A glutamate stands on one strand of this target, its negative charge beside the nonpolar side chains of the neighbouring strands. The target is a bacterial DUF4926 domain-containing protein, and its partner is a helical minibinder of 81 residues.

Target sequence: MNEFDVVKAKRDLSSKVFKNCIGTIVMIYEKPRLGYEVEFINEMGETIELLTVKPQDVSLYQRYSRNKF

Starting binder: QSAMLRLIQFVNQLPAEAVKEALAVAPLGISPAQRREAKGVFERRVERELGGLVTRRQIDQRERNMDTLMDRAAERKREAQ

Predicted starting complex, target first:
């Protein structure tokens, strides 16, 4: 998974972010171990919570295109 | 919903790129002036590329997220050392 991909939570991750919640990867940390900073959003596209998660906590929902949208 | 998700991806890209550029200059500590500069870069790029497509509320939220990203990135680098 790469920066700006849309991902889906595989399990409850916080009191506000539940399984199947959608988010965007906004930063990738490689050290000390691989981690994703994910901005989880509501149905209106507004931020619910910005969380650092492990790769196994999320699955790819929609791949980011580098072309203009 | 898909078009909205693509717009949100793009909006998130601009703040994250500005943060990464700022961190390249100051990887262990971004001064208040450097934070303001990064936000200025973000705001100018949003206006140029997304003017009229995003609300002031969305811009303000991303600027708050940039502060969090800069703090977390610096903390992660210290932990890696």
């Amino acid at each position: 998974m790469n920066e700006f991909d849309v991902v889906k939570a595989k399990r409850d991750l916080s009191s506000k972010v539940f399984k199947n919640c959608i988010g965007t990867i906004v930063m990738i940390y490689e050290k000390p171990r691989l981690g994703y900073e994910v901005e989880f959003i509501n149905e209106m596209g507004e931020t619910i919570e910005l969380l650092t998660v492990k790769p196994q906590d999320v699955s790819l929902y929609q791949r980011y295109s580098r072309n203009k949208f | 919903q898909s078009a909205m998700l693509r717009l949100i991806q793009f909006v998130n890209q601009l703040p994250a790129e500005a943060v990464k550029e700022a961190l390249a200059v100051a990887p262990l500590g971004i001064s208040p002036a450097q934070r303001r500069e990064a936000k200025g870069v973000f705001e100018r790029r949003v206006e140029r590329e997304l003017g009229g497509l995003v609300t002031r509320r969305q811009i303000d939220q991303r600027e708050r997220n940039m502060d969090t990203l800069m703090d977390r990135a610096a903390e992660r680098k210290r932990e890696a050392q």

Every structure and outcome here is computed rather than measured, with effects on binding judged from models of the complex. The starting binder, our first lead, meets the target mainly with its first and third helices, and that glutamate is the target's Glu39.

What does Q13S/L50E do in round 1? The binder's Gln13 rests against target Phe4 and Tyr64, hydrogen bonding to the latter, while the binder's Leu50 touches target Phe69.

Result: The pair is expected to reduce affinity sharply, and the model cannot place the binder reliably. Serine may be too short, or glutamate unsuited to an aromatic neighbour; the effects cannot be separated.

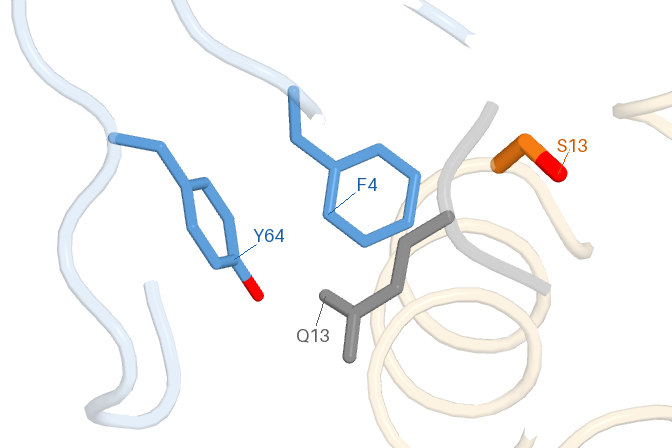
Q13S overlaid on the earlier pose near target Phe4 and Tyr64, with the old side chain gray, the new one orange and target residues blue. Each close-up shows one of several predicted models, with close polar atoms joined by dashes; only those that persist from model to model count as bonds in the text.

How does A16V/L69Q fare in round 2? Binder Ala16 lies against target Phe4, and binder Leu69 against target Val26, Met27 and Glu37.

Result: By the model, binding is far less likely, with no dependable arrangement. Valine might crowd Phe4, or glutamine might be too polar for the valine and methionine.

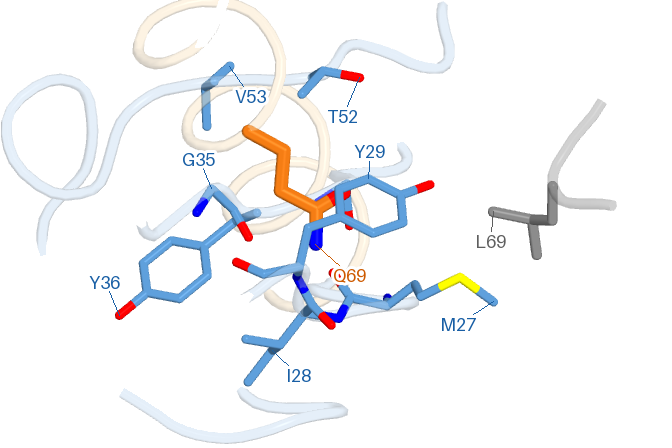
L69Q overlaid on the earlier pose, near target Met27, Tyr29 and Glu37.

What follows from N12D in round 3? Binder Asn12 sits on target Thr24 and Val26 and hydrogen bonds to Glu39.

Result: This is expected to hurt badly, and no clear complex emerges. In this setting, aspartate probably replaces a hydrogen bond with unrelieved repulsion from Glu39.

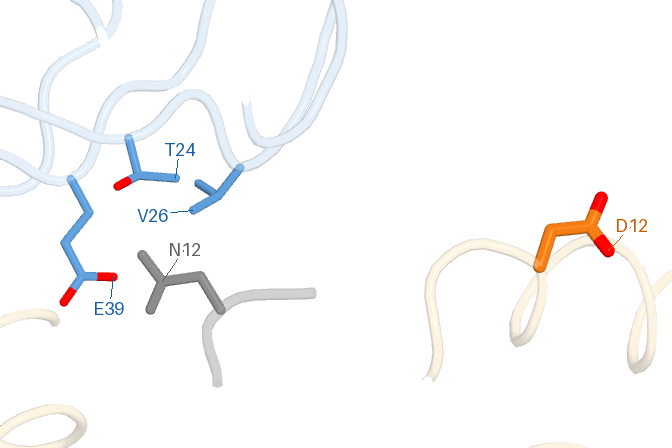
N12D overlaid on the earlier pose, with target Thr24, Val26 and Glu39.

What about R72M in round 4? Binder Arg72 lies along target Glu37, forms a salt bridge with it, and hydrogen bonds to the backbone of target Leu50.

Result: A large loss of affinity is expected, and the binder's position becomes uncertain. Methionine offers a long chain but neither charge nor hydrogen bond donors, which likely explains the loss.

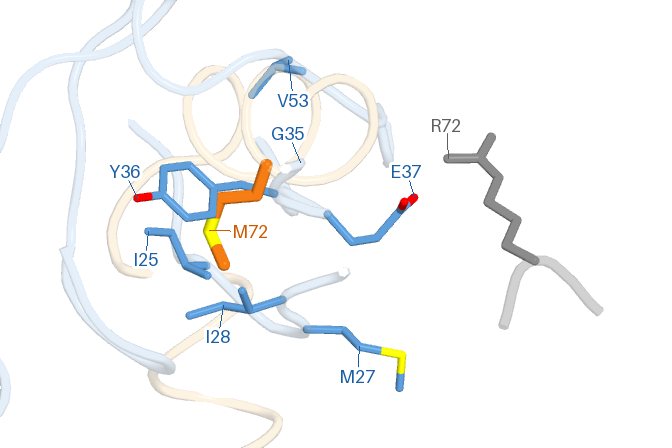
R72M overlaid on the earlier pose, near target Met27 and Glu37.

Where does K77V take us in round 5? Lys77, on the binder's third helix, has no lasting contact with the target.

Result: Predicted affinity is essentially unchanged, so the current lead stays. Valine also stays clear of the target, and a new hydrogen bond from binder Arg76 to the backbone of target Lys31 brings no evident benefit.

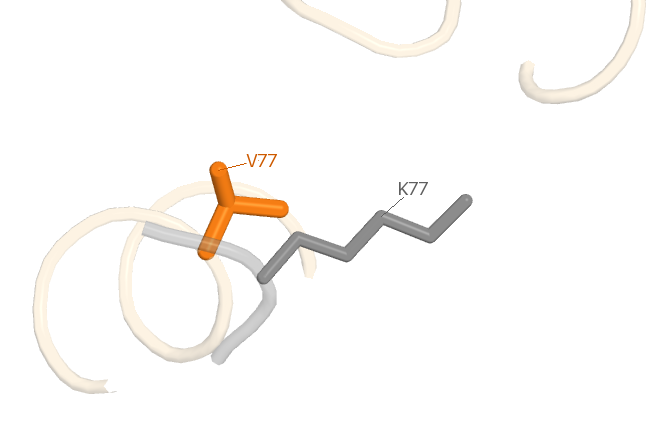
K77V, with no target residue close enough to draw.

How does R6M/Q9N play out in round 6? Binder Arg6 only grazes target Gln62, Ser65 and Phe69. Binder Gln9 hydrogen bonds to the backbone of target Phe4 and leans on Val6 and Tyr64.

Result: The model finds binding much less likely and settles on no pose. The shorter asparagine may not reach that backbone, though the methionine could share the blame.

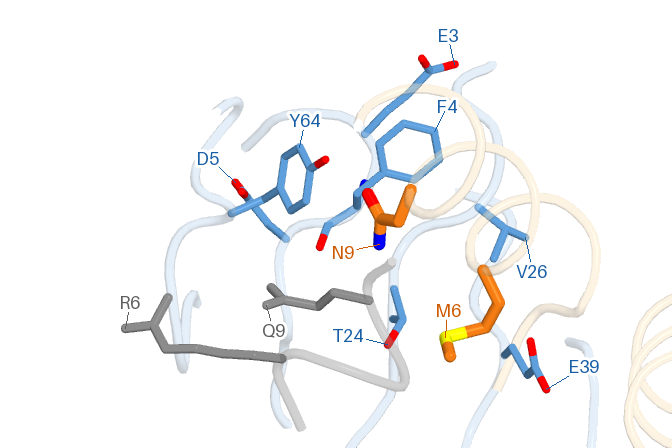
R6M/Q9N overlaid on the earlier pose, near target Phe4 and Tyr64.

What does Q13R do in round 7? Binder Gln13 still touches target Phe4 and Tyr64, with its hydrogen bond to the tyrosine.

Result: It is expected to enhance affinity and becomes the current lead. Arginine keeps these contacts, although it approaches the like charge of target Arg66. The contacts do not explain the gain; perhaps its long, flat-tipped side chain suits aromatic rings.

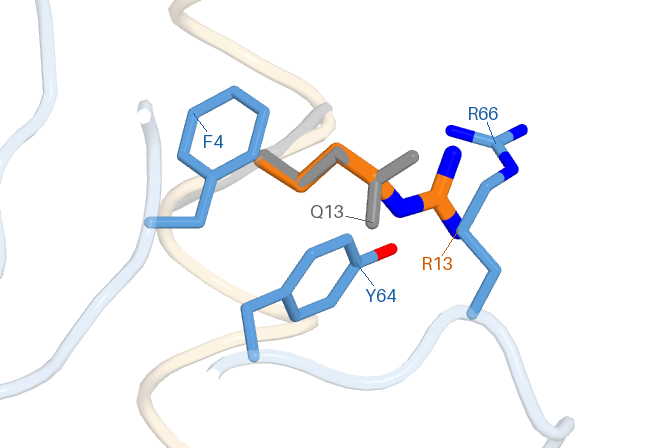
Q13R with target Phe4, Tyr64 and Arg66.

How does T68I fare in round 8? Binder Thr68 rests against target Leu50.

Result: Affinity is expected to fall steeply, and the modelled complex is unreliable. Isoleucine would seem a natural partner for leucine, so the cause is unclear, though its extra bulk may not fit.

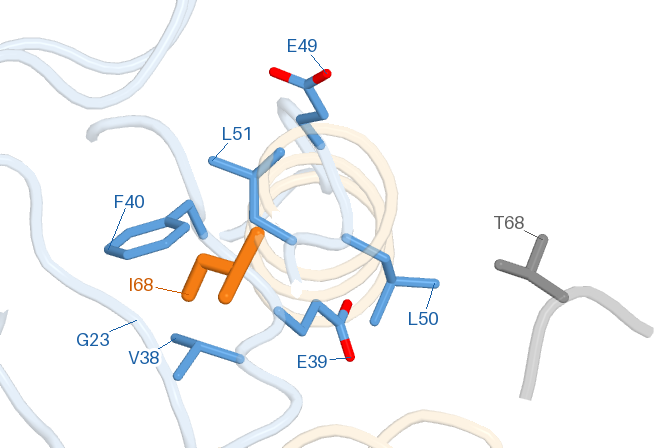
T68I overlaid on the earlier pose, near target Glu39 and Leu50.

What comes of E17D/K20R in round 9? Binder Glu17 forms a salt bridge with target Arg66, while binder Lys20 touches target Glu3 and pairs with its charge.

Result: Together they are expected to hurt greatly, leaving no trustworthy pose. Both charges are preserved, so reach or shape may matter, at either position or both.

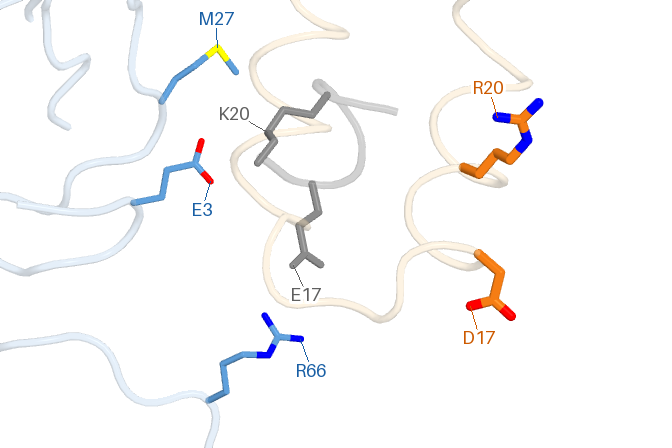
E17D/K20R overlaid on the earlier pose, with target Glu3, Met27 and Arg66.

What does N12D do in round 10, with binder Arg13 present? Binder Asn12 now hydrogen bonds to target Thr24 and Glu39 and lies against Thr24 and Val26.

Result: Binding is again far less likely by the model, which cannot position the binder. Arg13 apparently does not relieve the presumed repulsion from Glu39.

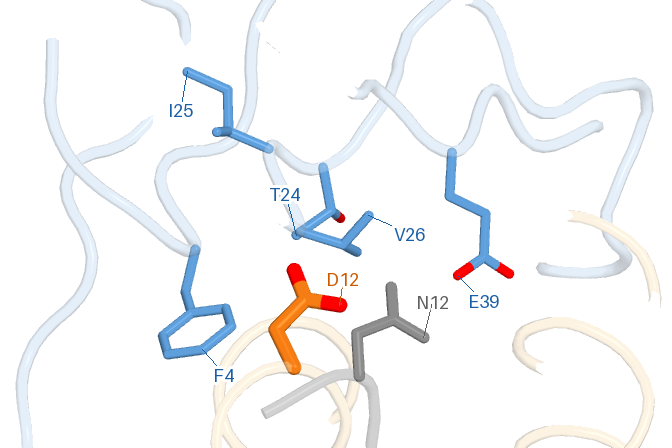
N12D overlaid on the earlier pose, near target Phe4, Thr24, Val26 and Glu39.

What about P15R in round 11? Pro15, in the binder's first helix, makes no regular contact with the target.

Result: The substitution is expected to enhance affinity greatly and joins the current lead. Arg15 forms a salt bridge with target Glu39, the likeliest cause, and removing proline may also steady the helix. Binder Met4 gains contact with target Met44 and Gly45, while some contacts lapse, including binder Glu17's bridge to target Arg66.

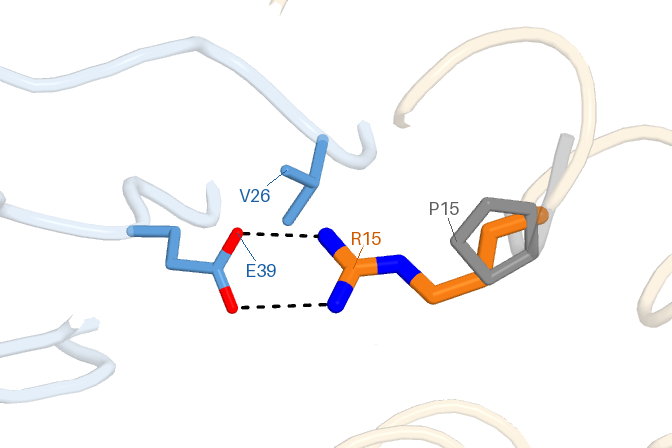
P15R with target Val26 and Glu39.

Where does Q9R lead in round 12? Binder Gln9 now hydrogen bonds to the backbone of target Phe4 and to both backbone and side chain of Gln62, while touching Val6 and Tyr64.

Result: Reduced affinity is expected, and Gln9 stays. Arginine keeps the Phe4, Val6 and Tyr64 contacts but trades Gln62 for the backbone of Arg63. Binder Leu5 also loses target Tyr61 and Gln62, suggesting that glutamine's length fits this spot better.

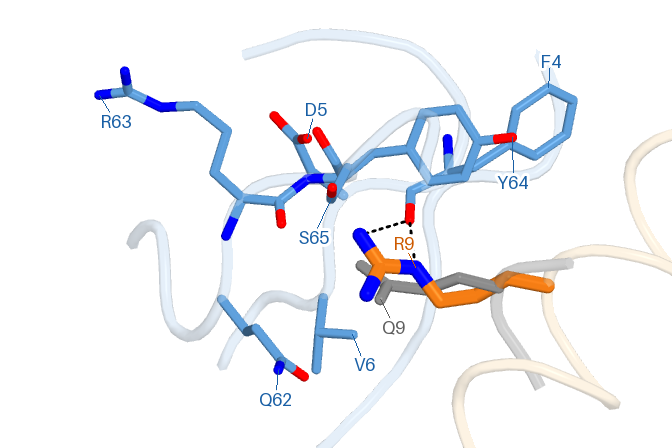
Q9R near target Phe4, Val6, Gln62, Arg63 and Tyr64.

What does N12D do in round 13, with binder Arg15 present? Binder Asn12 hydrogen bonds to target Thr24 and touches Val26, but no longer bonds to Glu39.

Result: This time it is expected to help, and it enters the current lead. Asp12 keeps the hydrogen bond and rests on both Thr24 and Val26, while binder Leu5 gains target Ile22 and binder Gln61 loses target Thr47. Glu39's like charge remains close, but Arg15 plausibly offsets it. Only P15R separates this background from round 10, so a substitution's value can depend on its neighbours.

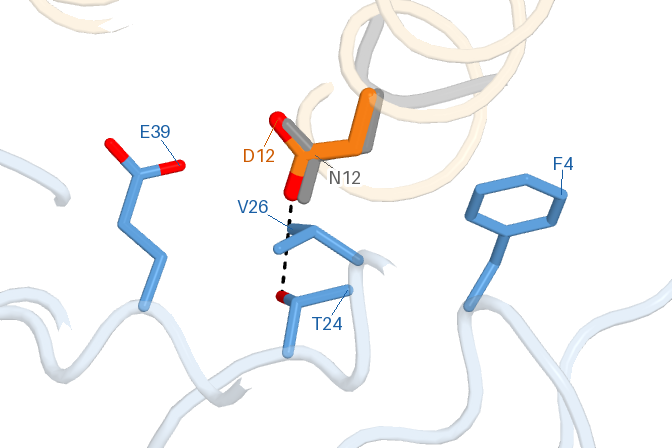
N12D with target Phe4, Thr24, Val26 and Glu39.

How does S2Y fare in round 14? Binder Ser2 hydrogen bonds through its backbone to target Gln62.

Result: The model makes binding about as likely as before, and serine stays. Tyrosine lies against Gln62 instead, perhaps an even trade, and binder Arg6 and Gln61 gain hydrogen bonds to the target's backbone without clear benefit.

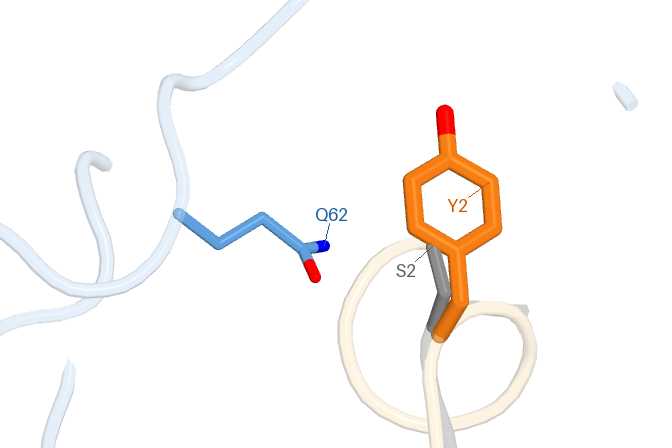
S2Y with target Gln62.

What follows from V19A in round 15? Binder Val19 only brushes target Met27.

Result: It is expected to hurt severely, and no convincing complex forms. So light a contact hardly explains this; valine may also support the binder's own fold.

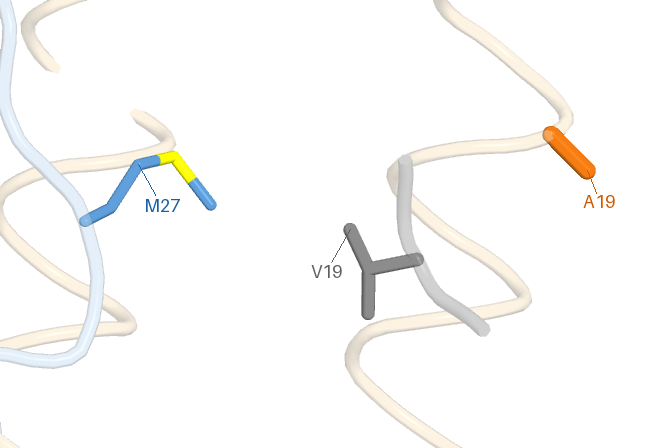
V19A overlaid on the earlier pose, with target Met27.

What about Q1Y in round 16? Gln1, at the binder's flexible tip, hydrogen bonds to target Tyr61.

Result: Binding is less likely by the model, so glutamine stays. Tyrosine touches Tyr61 without the hydrogen bond. Binder Leu5 loses target Ile22, and binder Asp12 exchanges its packing on target Thr24 and Val26 for Phe4, suggesting an unfavorable shift of the helix.

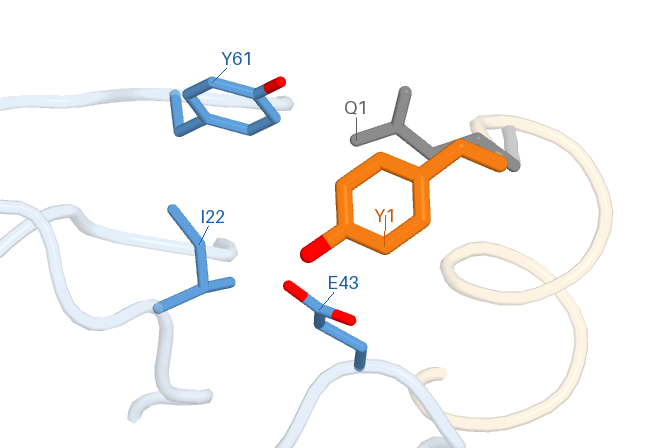
Q1Y with target Ile22, Glu43 and Tyr61.

How does A3E/Q61R play out in round 17? Binder Ala3 has no lasting target contact, and binder Gln61 rests on target Glu46.

Result: The pair is expected to enhance affinity and is carried forward. The binder's Glu3 stays clear of the target, while Arg61 keeps the contact with Glu46 and adds a salt bridge. Binder Ala73 loses target Met27. The bridge is a plausible cause, but neither substitution is tested alone.

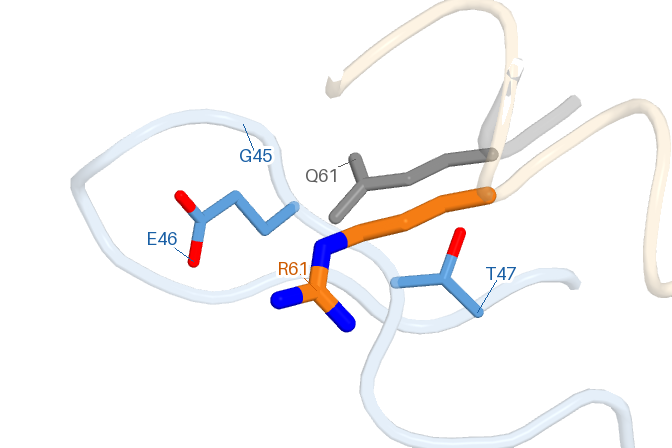
Q61R with target Gly45, Glu46 and Thr47.

The best design overall carries A3E/N12D/Q13R/P15R/Q61R. Its interface is confidently modelled, and it is predicted to bind far better than the start.

Final binder: QSEMLRLIQFVDRLRAEAVKEALAVAPLGISPAQRREAKGVFERRVERELGGLVTRRQIDRRERNMDTLMDRAAERKREAQ

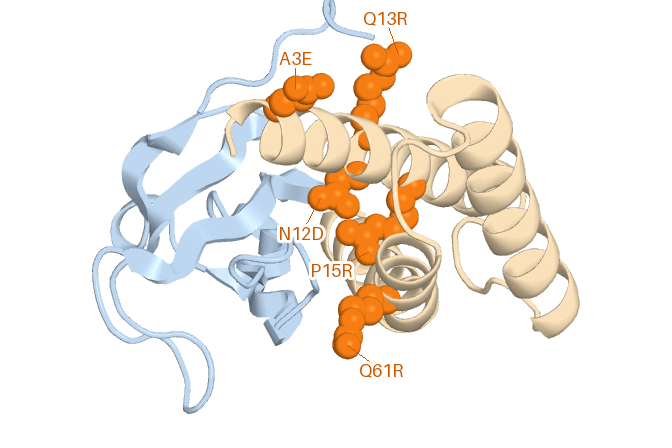
The whole final complex, target pale blue and binder pale orange, with side chains that differ from the start as orange spheres.

So what does this target want? The predictions favor positive side chains facing its glutamates: binder Arg15 at Glu39 and Arg72 at Glu37 on the clearest evidence, with Lys20 at Glu3, and Arg57 and Arg61 at Glu46. Along the first helix, they favor glutamine at position 9 for hydrogen bonds to the target's backbone, arginine at 13 against target Phe4 and Tyr64, and aspartate at 12 only when Arg15 accompanies it.

The nonpolar surface is covered by binder Leu5 at target Val6 and Ile22, Ala16 at Phe4, Val19 at Met27, and Thr68 and Leu69 at target Leu50, with Leu69 also reaching Val26. The predictions argue against an uncompensated negative charge near Glu39, methionine at binder position 72, isoleucine at 68, alanine at 19, arginine at 9 and tyrosine at 1. Even changes that look conservative can carry a large predicted cost here.